# Nanobody changes at a ribonuclease P protein surface

A helical tyrosine, set beside hydrophobic strand residues and among lysines and arginines, marked the site on the target, the ribonuclease P protein component from Syntrophomonadaceae.

Target sequence: MLNRMFRISKSKDYQHTYRNGLKIPGKYLIAYISANGMGKNRFGVVASKKVGNAVKRNKAKRRLRAIARESQGKLSQGHDIVMIARQSMVGADYNRIEKDFYTVMKKARLC

Starting nanobody sequence: QVQLVESGGGSVQAGGSLRLSCAASGRTSSIDAMAWFRQAPGKERENVAVILWIDGKTYYAESVKGRFTISRDNAKNTVYLQMNSLKPEDTAVYYCAADEDEFPLRYGGNNADYWGQGTQVTVSS

In silico complex, binder last:
């Protein structure tokens, strides 16, 4: 799981990212990305009830957090990255979700 | 595509009430949240009230809490804004908005996937 130092935890930081960030939709996730003025990336992971029940939402979030953790060292640093799980993640293969993540990050010029 | 049509705007004296309506049509099953925004002349558009589509949870700007109520009619795909105790500073064009994701609107974002054309509300002293 992501270390707390690499998580977006404050509501105002989510708000800043949604207001000022670049929105990049993928097949399985949507990313909002903004510069944070730190030397590190921070991740927020969310899933609405549109994804499904609590079990499905928690699984989707866990998979995105795992992908974000494994991306450490592979991305340009200094960004807050909010990832919104799409309903299409339900039942999708982990490796395809991970590939979609890197496609989205490449579009954002973080890798 | 989603289309949004506002109605119910008009002129009212301070202390009065108005009820705005926003009818949604098209691919309405994709909507995850709806909101009302307003823009006064020379000001940035601001998020006033949000309703989450699945659980009905509501959020309000501090300036309207206790005076405005957002609600919905699922059968009509319609969202309402009941505006009570209106003040001259509530004068603005009010826009209905909808988003396929709840989080930008829920966290007070200033943009959405779909927008109505707006309806004028004027509150005179």
């Amino acid at each position: 799981m992501l270390n707390r130092m690499f998580r977006i935890s404050k509501s105002k930081d989510y708000q800043h990212t949604y207001r000022n960030g670049l929105k990049i939709p993928g097949k399985y996730l949507i990313a909002y990305i903004s510069a944070n003025g730190m030397g590190k990336n921070r991740f927020g992971v969310v899933a609405s009830k549109k994804v499904g029940n609590a079990v499905k939402r928690n699984k989707a979030k866990r998979r995105l957090r795992a992908i974000a953790r494994e991306s450490q060292g592979k991305l340009s640093q200094g960004h807050d990255i909010v990832m919104i799980a799409r309903q299409s993640m339900v039942g999708a293969d982990y490796n395809r979700i991970e590939k979609d993540f890197y496609t989205v990050m490449k579009k954002a010029r973080l890798c | 595509q989603v289309q949004l049509v506002e109605s119910g705007g008009g002129s009212v004296q301070a202390g009065g009430s108005l009820r705005l309506s926003c009818a949604a049509s098209g691919r309405t099953s994709s909507i995850d949240a709806m909101a009302w925004f307003r823009q006064a002349p020379g000001k940035e558009r601001e998020n006033v009230a949000v309703i989450l589509w699945i659980d009905g949870k509501t959020y309000y700007a501090e300036s309207v809490k206790g005076r405005f109520t957002i609600s919905r009619d699922n059968a009509k795909n319609t969202v309402y804004l009941q505006m009570n105790s209106l003040k001259p500073e509530d004068t603005a064009v009010y826009y209905c908005a909808a988003d396929e994701d709840e989080f930008p609107l829920r966290y007070g974002g200033n943009n959405a996937d779909y927008w109505g054309q707006g309806t004028q509300v004027t509150v005179s002293s």

All structures and outcomes here were predicted by a structural model and remain unverified by measurement. Numbering is sequential along each chain, not by an antibody scheme.

The starting binder laid CDR3 against target Tyr18 and the strands, while CDR1 and CDR2 met target Ser48 to Lys50. Each candidate was made from, and compared with, the best binder so far, called the reference. Only binder residues were changed.

## 1. Position 103

The first candidate had tryptophan in place of Phe103, which lay against target Tyr18, Val46, Ala47, Ser48 and Ile84. It ranked far worse and could not be placed reliably on the target. The larger ring may not have fitted.

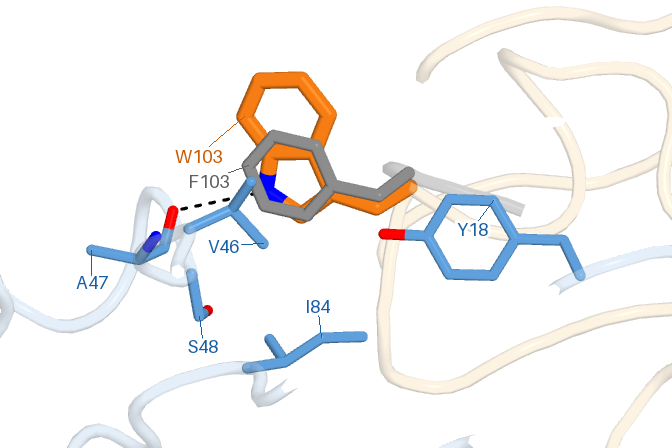
Tryptophan (orange) in place of Phe103 (gray), with target Tyr18, Val46 and Ile84 (blue). Throughout, dashed lines are the polar contacts of just the one model drawn; only those that persist from model to model count as bonds in the text.

## 2. Positions 54 and 104

Serine in place of Ile54 accompanied leucine in place of Pro104. The isoleucine had touched target Lys49 and Lys50, the proline target Tyr18 and Tyr32. Computed binding went down. Ser54 made no lasting contact and Leu104 kept only Tyr32, so either loss could have mattered.

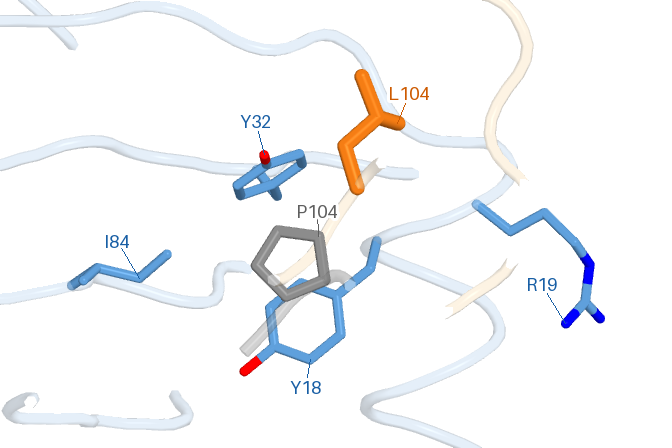
Leucine in place of Pro104, with target Tyr18 and Tyr32.

## 3. Positions 100 and 103

This candidate combined aspartate in place of Glu100, which had a backbone hydrogen bond with target Lys50, and valine in place of Phe103, on the hydrophobic patch. Predicted binding was greatly reduced. No dependable complex emerged, and the changes could not be judged separately.

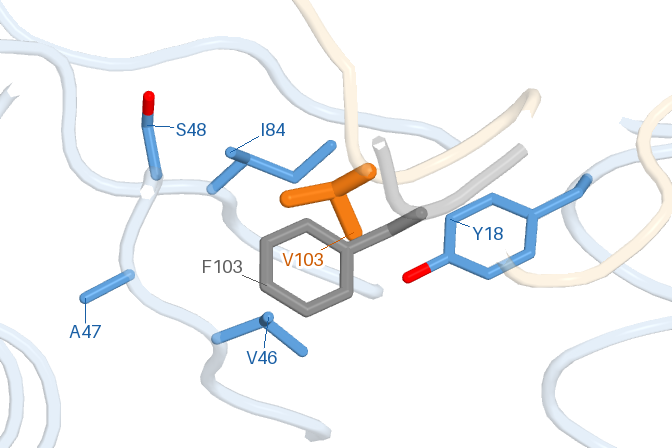
Valine in place of Phe103, with target Tyr18, Val46 and Ile84.

## 4. Position 101

Asparagine in place of Asp101 altered a CDR3 residue resting on target Ile84. The candidate ranked better and became the reference. The contact persisted, suggesting that a neutral amide suited this hydrophobic neighbour better than a charge did.

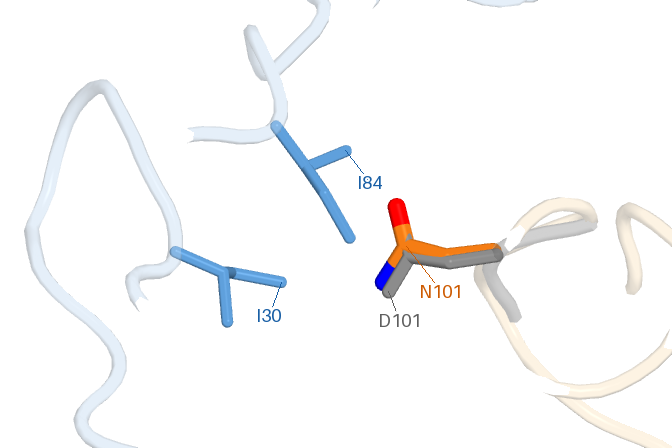
Asparagine in place of Asp101, with target Ile30 and Ile84.

## 5. Position 100

Next came tryptophan in place of Glu100, the backbone partner of target Lys50. The predicted effect was strongly negative. The ring reached target Ile30, Ile84 and Arg86, but CDR1 lost hydrogen bonds to target Ser48 and Lys50. Its bulk probably shifted the binder.

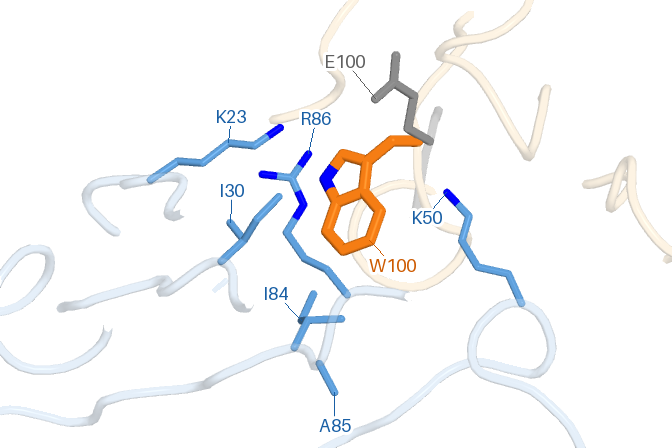
Tryptophan in place of Glu100, with target Ile30, Lys50, Ile84 and Arg86.

## 6. Positions 31 and 54

Threonine in place of Ile31, a CDR1 residue without stable contacts, joined serine in place of Ile54, which touched target Lys49 and Lys50. The candidate was predicted to bind worse. Neither new residue engaged the target, and lost packing may have outweighed a new salt bridge from binder Glu100 to target Arg86.

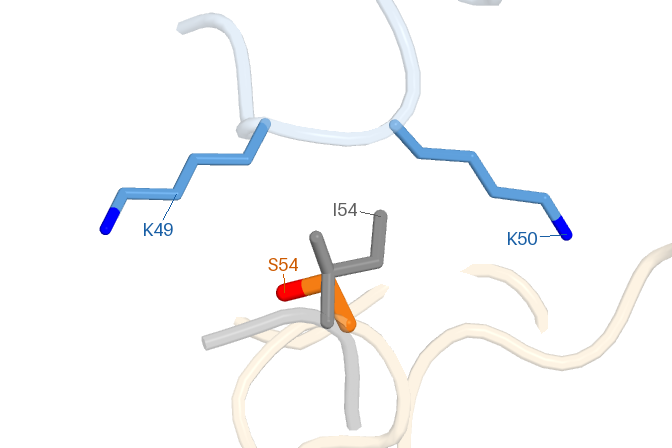
Serine in place of Ile54, with target Lys49 and Lys50.

## 7. Positions 52 and 54

CDR2 received asparagine in place of Leu52, which had no regular partner, and serine in place of Ile54, against target Lys49 and Lys50. Computed binding went up, and both changes were kept.

Asn52 met Lys49, while Ser54 only grazed the lysines. Binder Asp99 and Glu100 gained salt bridges to target Lys23 and Arg86, although some hydrogen bonds were lost. Because Ser54 had appeared in poorer candidates, Asn52 or the pairing likely helped.

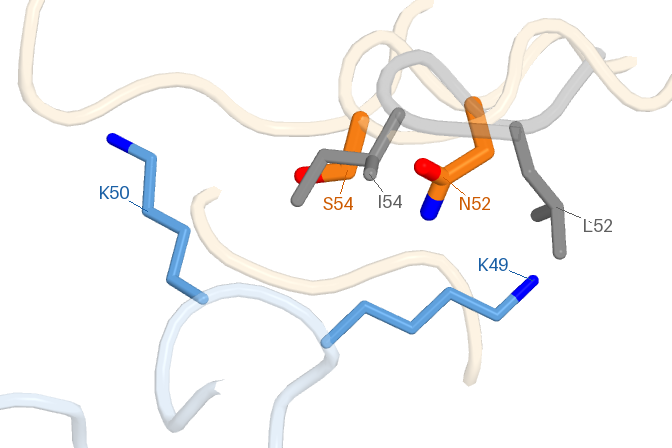
Asparagine in place of Leu52 and serine in place of Ile54, with target Lys49 and Lys50.

## 8. Positions 54 and 113

Glutamate in place of Ser54, at the fringe of those lysines, came with tyrosine in place of Asp113, which was salt-bridged to target Lys23. The candidate ranked worse. Glu54 paired with target Lys50, and Tyr113 lay against target Lys23, Pro25 and Ile30. These gains perhaps failed to offset losing the Lys23 bridge and binder Asn101's hydrogen bond to target Ser48.

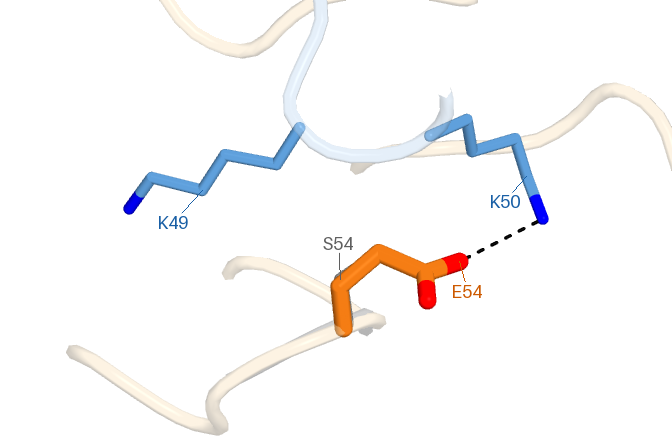
Glutamate in place of Ser54, with target Lys49 and Lys50.

## 9. Positions 100 and 105

The changes were aspartate in place of Glu100, now paired with target Arg86, and alanine in place of Leu105, which lacked consistent contacts. Computed binding went down sharply, leaving the binder's placement uncertain. The shorter acid may have reached Arg86 poorly, though the alanine could also have contributed.

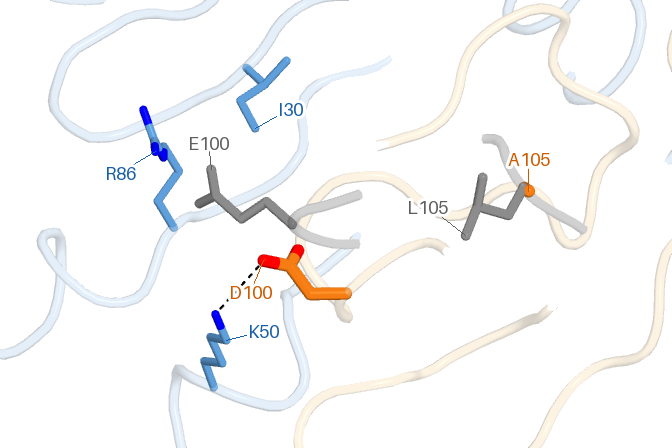
Aspartate in place of Glu100 and alanine in place of Leu105, with target Lys50 and Arg86.

## 10. Positions 100 and 107

Aspartate in place of Glu100, the partner of target Arg86, recurred with phenylalanine in place of Tyr107, which touched target Gln15 and Tyr18. This candidate ranked far worse and gave no trustworthy complex. Repetition cast suspicion on Asp100 without isolating it.

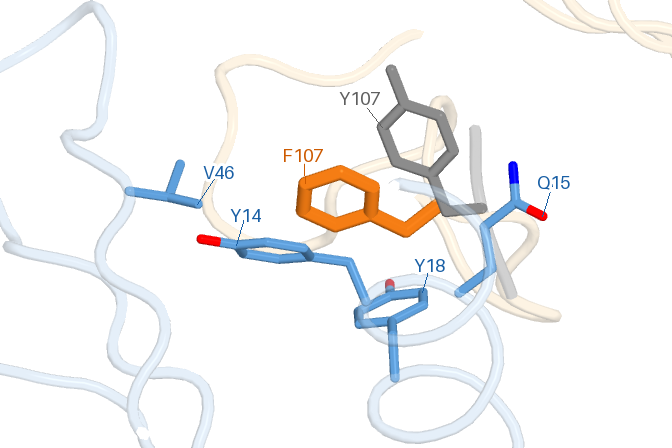
Phenylalanine in place of Tyr107, with target Gln15 and Tyr18.

## 11. Positions 52 and 104

Leucine in place of Asn52, beside target Lys49, was paired with asparagine in place of Pro104, on target Tyr32. Predicted binding was reduced. Asn104 still met Tyr32, but Leu52 disengaged and binder Glu102 lost its salt bridge to Lys49. A looser hold on that lysine was one plausible cause.

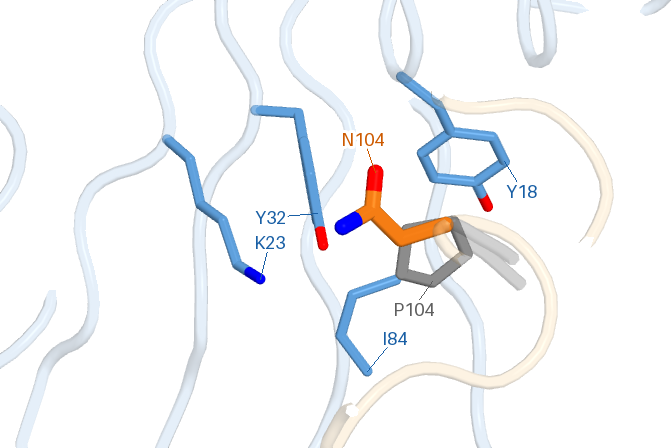
Asparagine in place of Pro104, with target Tyr18 and Tyr32.

## 12. Positions 52 and 111

Tyrosine in place of Asn52, next to target Lys49, accompanied glutamate in place of Asn111. The latter asparagine had touched target Tyr32 and made backbone-mediated hydrogen bonds with target Tyr18 and Lys23. The predicted effect was strongly negative. Without a reliable complex, crowding at 52 and lost bonds at 111 remained conjectures.

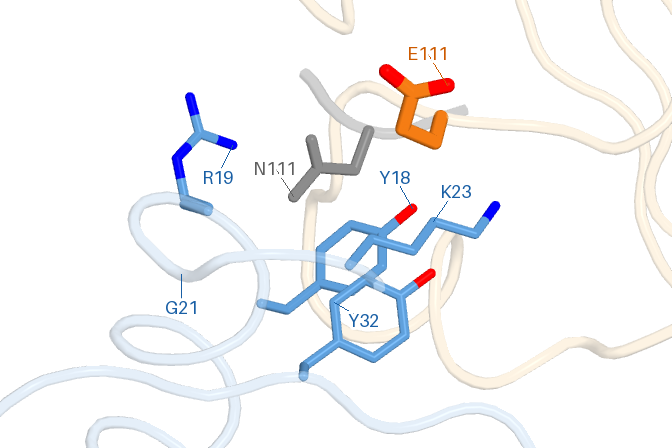
Glutamate in place of Asn111, with target Tyr18, Lys23 and Tyr32.

## 13. Positions 31 and 32

CDR1 took leucine in place of Ile31, which brushed target Lys50, and proline in place of Asp32, which rested on it. The candidate was predicted to bind much worse. Pro32 kept the contact, whereas Leu31 did not. Proline may have distorted the loop or removed a useful charge.

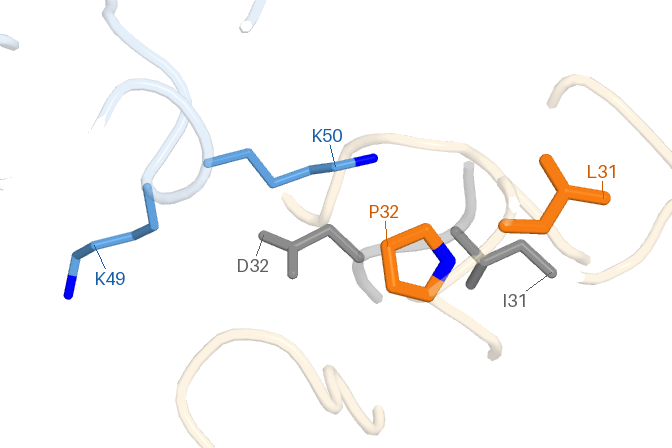
Leucine in place of Ile31 and proline in place of Asp32, with target Lys49 and Lys50.

## 14. Position 101

This candidate carried glutamate in place of Asn101, which hydrogen-bonded to target Ser48 and touched target Ile84. Computed binding went down steeply. The hydrogen bond survived, but binder residues 101 and 103 both left Ile84, consistent with an acid being unwelcome there.

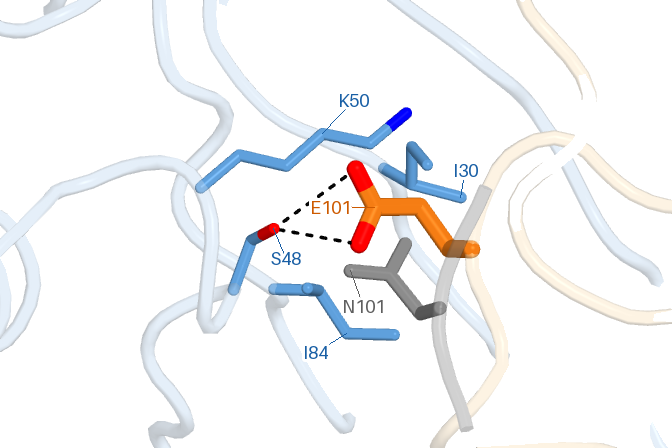
Glutamate in place of Asn101, with target Ser48 and Ile84.

## 15. Positions 31 and 107

Threonine in place of Ile31, in marginal contact with target Lys50, joined serine in place of Tyr107, against target Gln15 and Tyr18. Predicted binding was improved, and both changes entered the reference. Ser107 retained those helix contacts and Thr31 had no settled partner, so the contacts did not explain the gain.

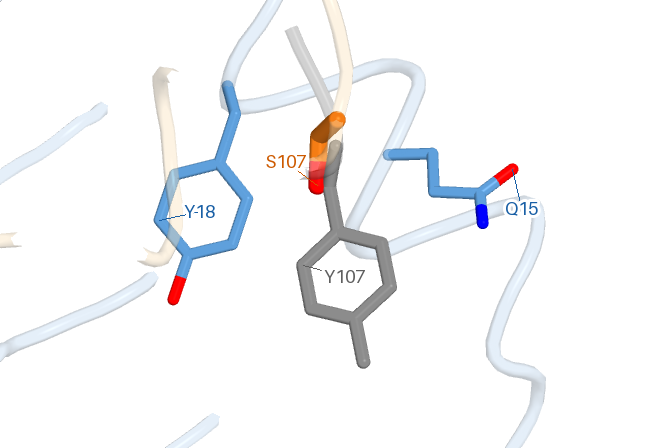
Serine in place of Tyr107, with target Gln15 and Tyr18.

## 16. Position 101

Aspartate in place of Asn101 restored the starting residue beside target Ser48 and Ile84. The candidate ranked far worse. Asp101 touched Ile84 but lost the Ser48 hydrogen bond, again suggesting a preference for the uncharged amide.

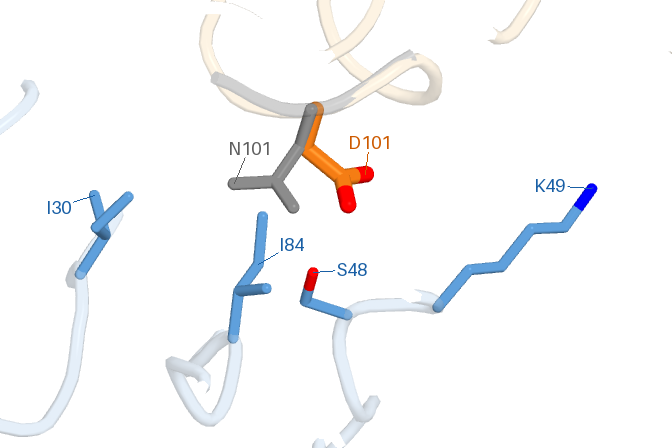
Aspartate in place of Asn101, with target Ser48 and Ile84.

## 17. Position 103

Glutamate in place of Phe103 removed a ring that contacted target Tyr18, Val46 and Ile84. Predicted binding was essentially unchanged, and the reference stood. Glu103 kept only Tyr18, while binder Glu100 gained a salt bridge to target Lys50. Rearranged charge pairs may have compensated for the lost packing.

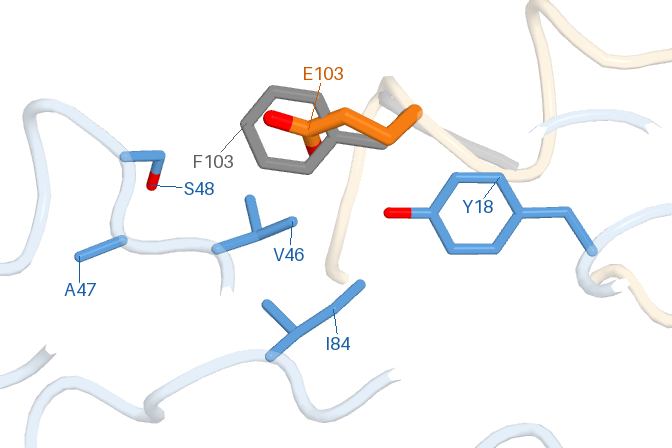
Glutamate in place of Phe103, with target Tyr18, Val46 and Ile84.

## 18. Positions 109 and 111

Alanine in place of Gly109, which skimmed target Tyr18 and Arg19, came with serine in place of Asn111, hydrogen-bonded to target Tyr18 and Lys23. Predicted binding was greatly reduced. Ala109 stayed peripheral, and Ser111 lost the bonds. That loss was a likely cause, though replacing glycine could also have strained the loop.

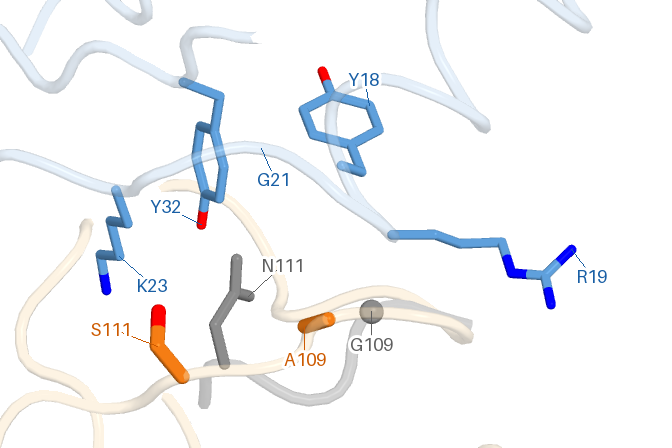
Alanine in place of Gly109 and serine in place of Asn111, with target Tyr18, Arg19 and Lys23.

## The final design and the target's preferences

Candidate 15 was the best overall. It carried Thr31, Asn52, Ser54, Asn101 and Ser107, ranked far better than the start and had a confidently modelled interface.

Final sequence: QVQLVESGGGSVQAGGSLRLSCAASGRTSSTDAMAWFRQAPGKERENVAVINWSDGKTYYAESVKGRFTISRDNAKNTVYLQMNSLKPEDTAVYYCAADENEFPLRSGGNNADYWGQGTQVTVSS

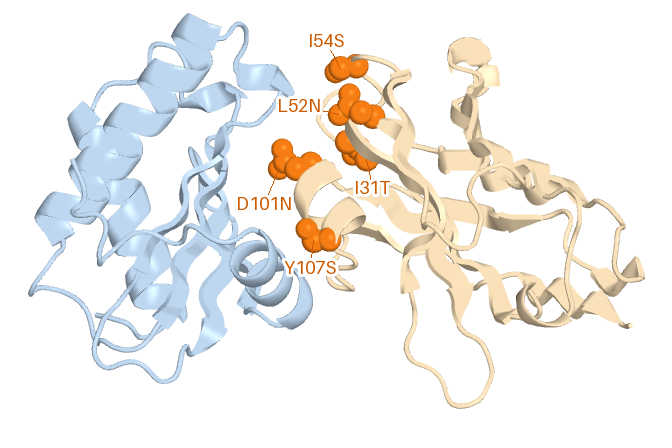
The final complex, with the target pale blue, the binder pale orange and side chains differing from the start as orange spheres.

The predictions favored acidic partners for the target's basic residues: binder Asp55 and Glu102 for Lys49, Asp99 and Asp113 for Lys23, Glu100 for Arg86, and framework Glu44 for Arg19. Acidity did not help everywhere. At binder position 101, beside target Ser48 and Ile84, asparagine outranked both acids, the clearest isolated preference.

Binder Phe103 and Pro104 covered the hydrophobic and aromatic surface, although glutamate was tolerated at 103, and Asn111 supplied hydrogen bonds at target Tyr18 and Lys23. Small polar residues at binder positions 31, 52, 54 and 107 were favored only as parts of paired changes.

The predictions argued against tryptophan at binder positions 100 and 103 and an acid at 101. Less certainly, because other changes came with them, they also disfavored aspartate at 100, proline at 32 and replacement of Pro104, Asn111 or Asp113.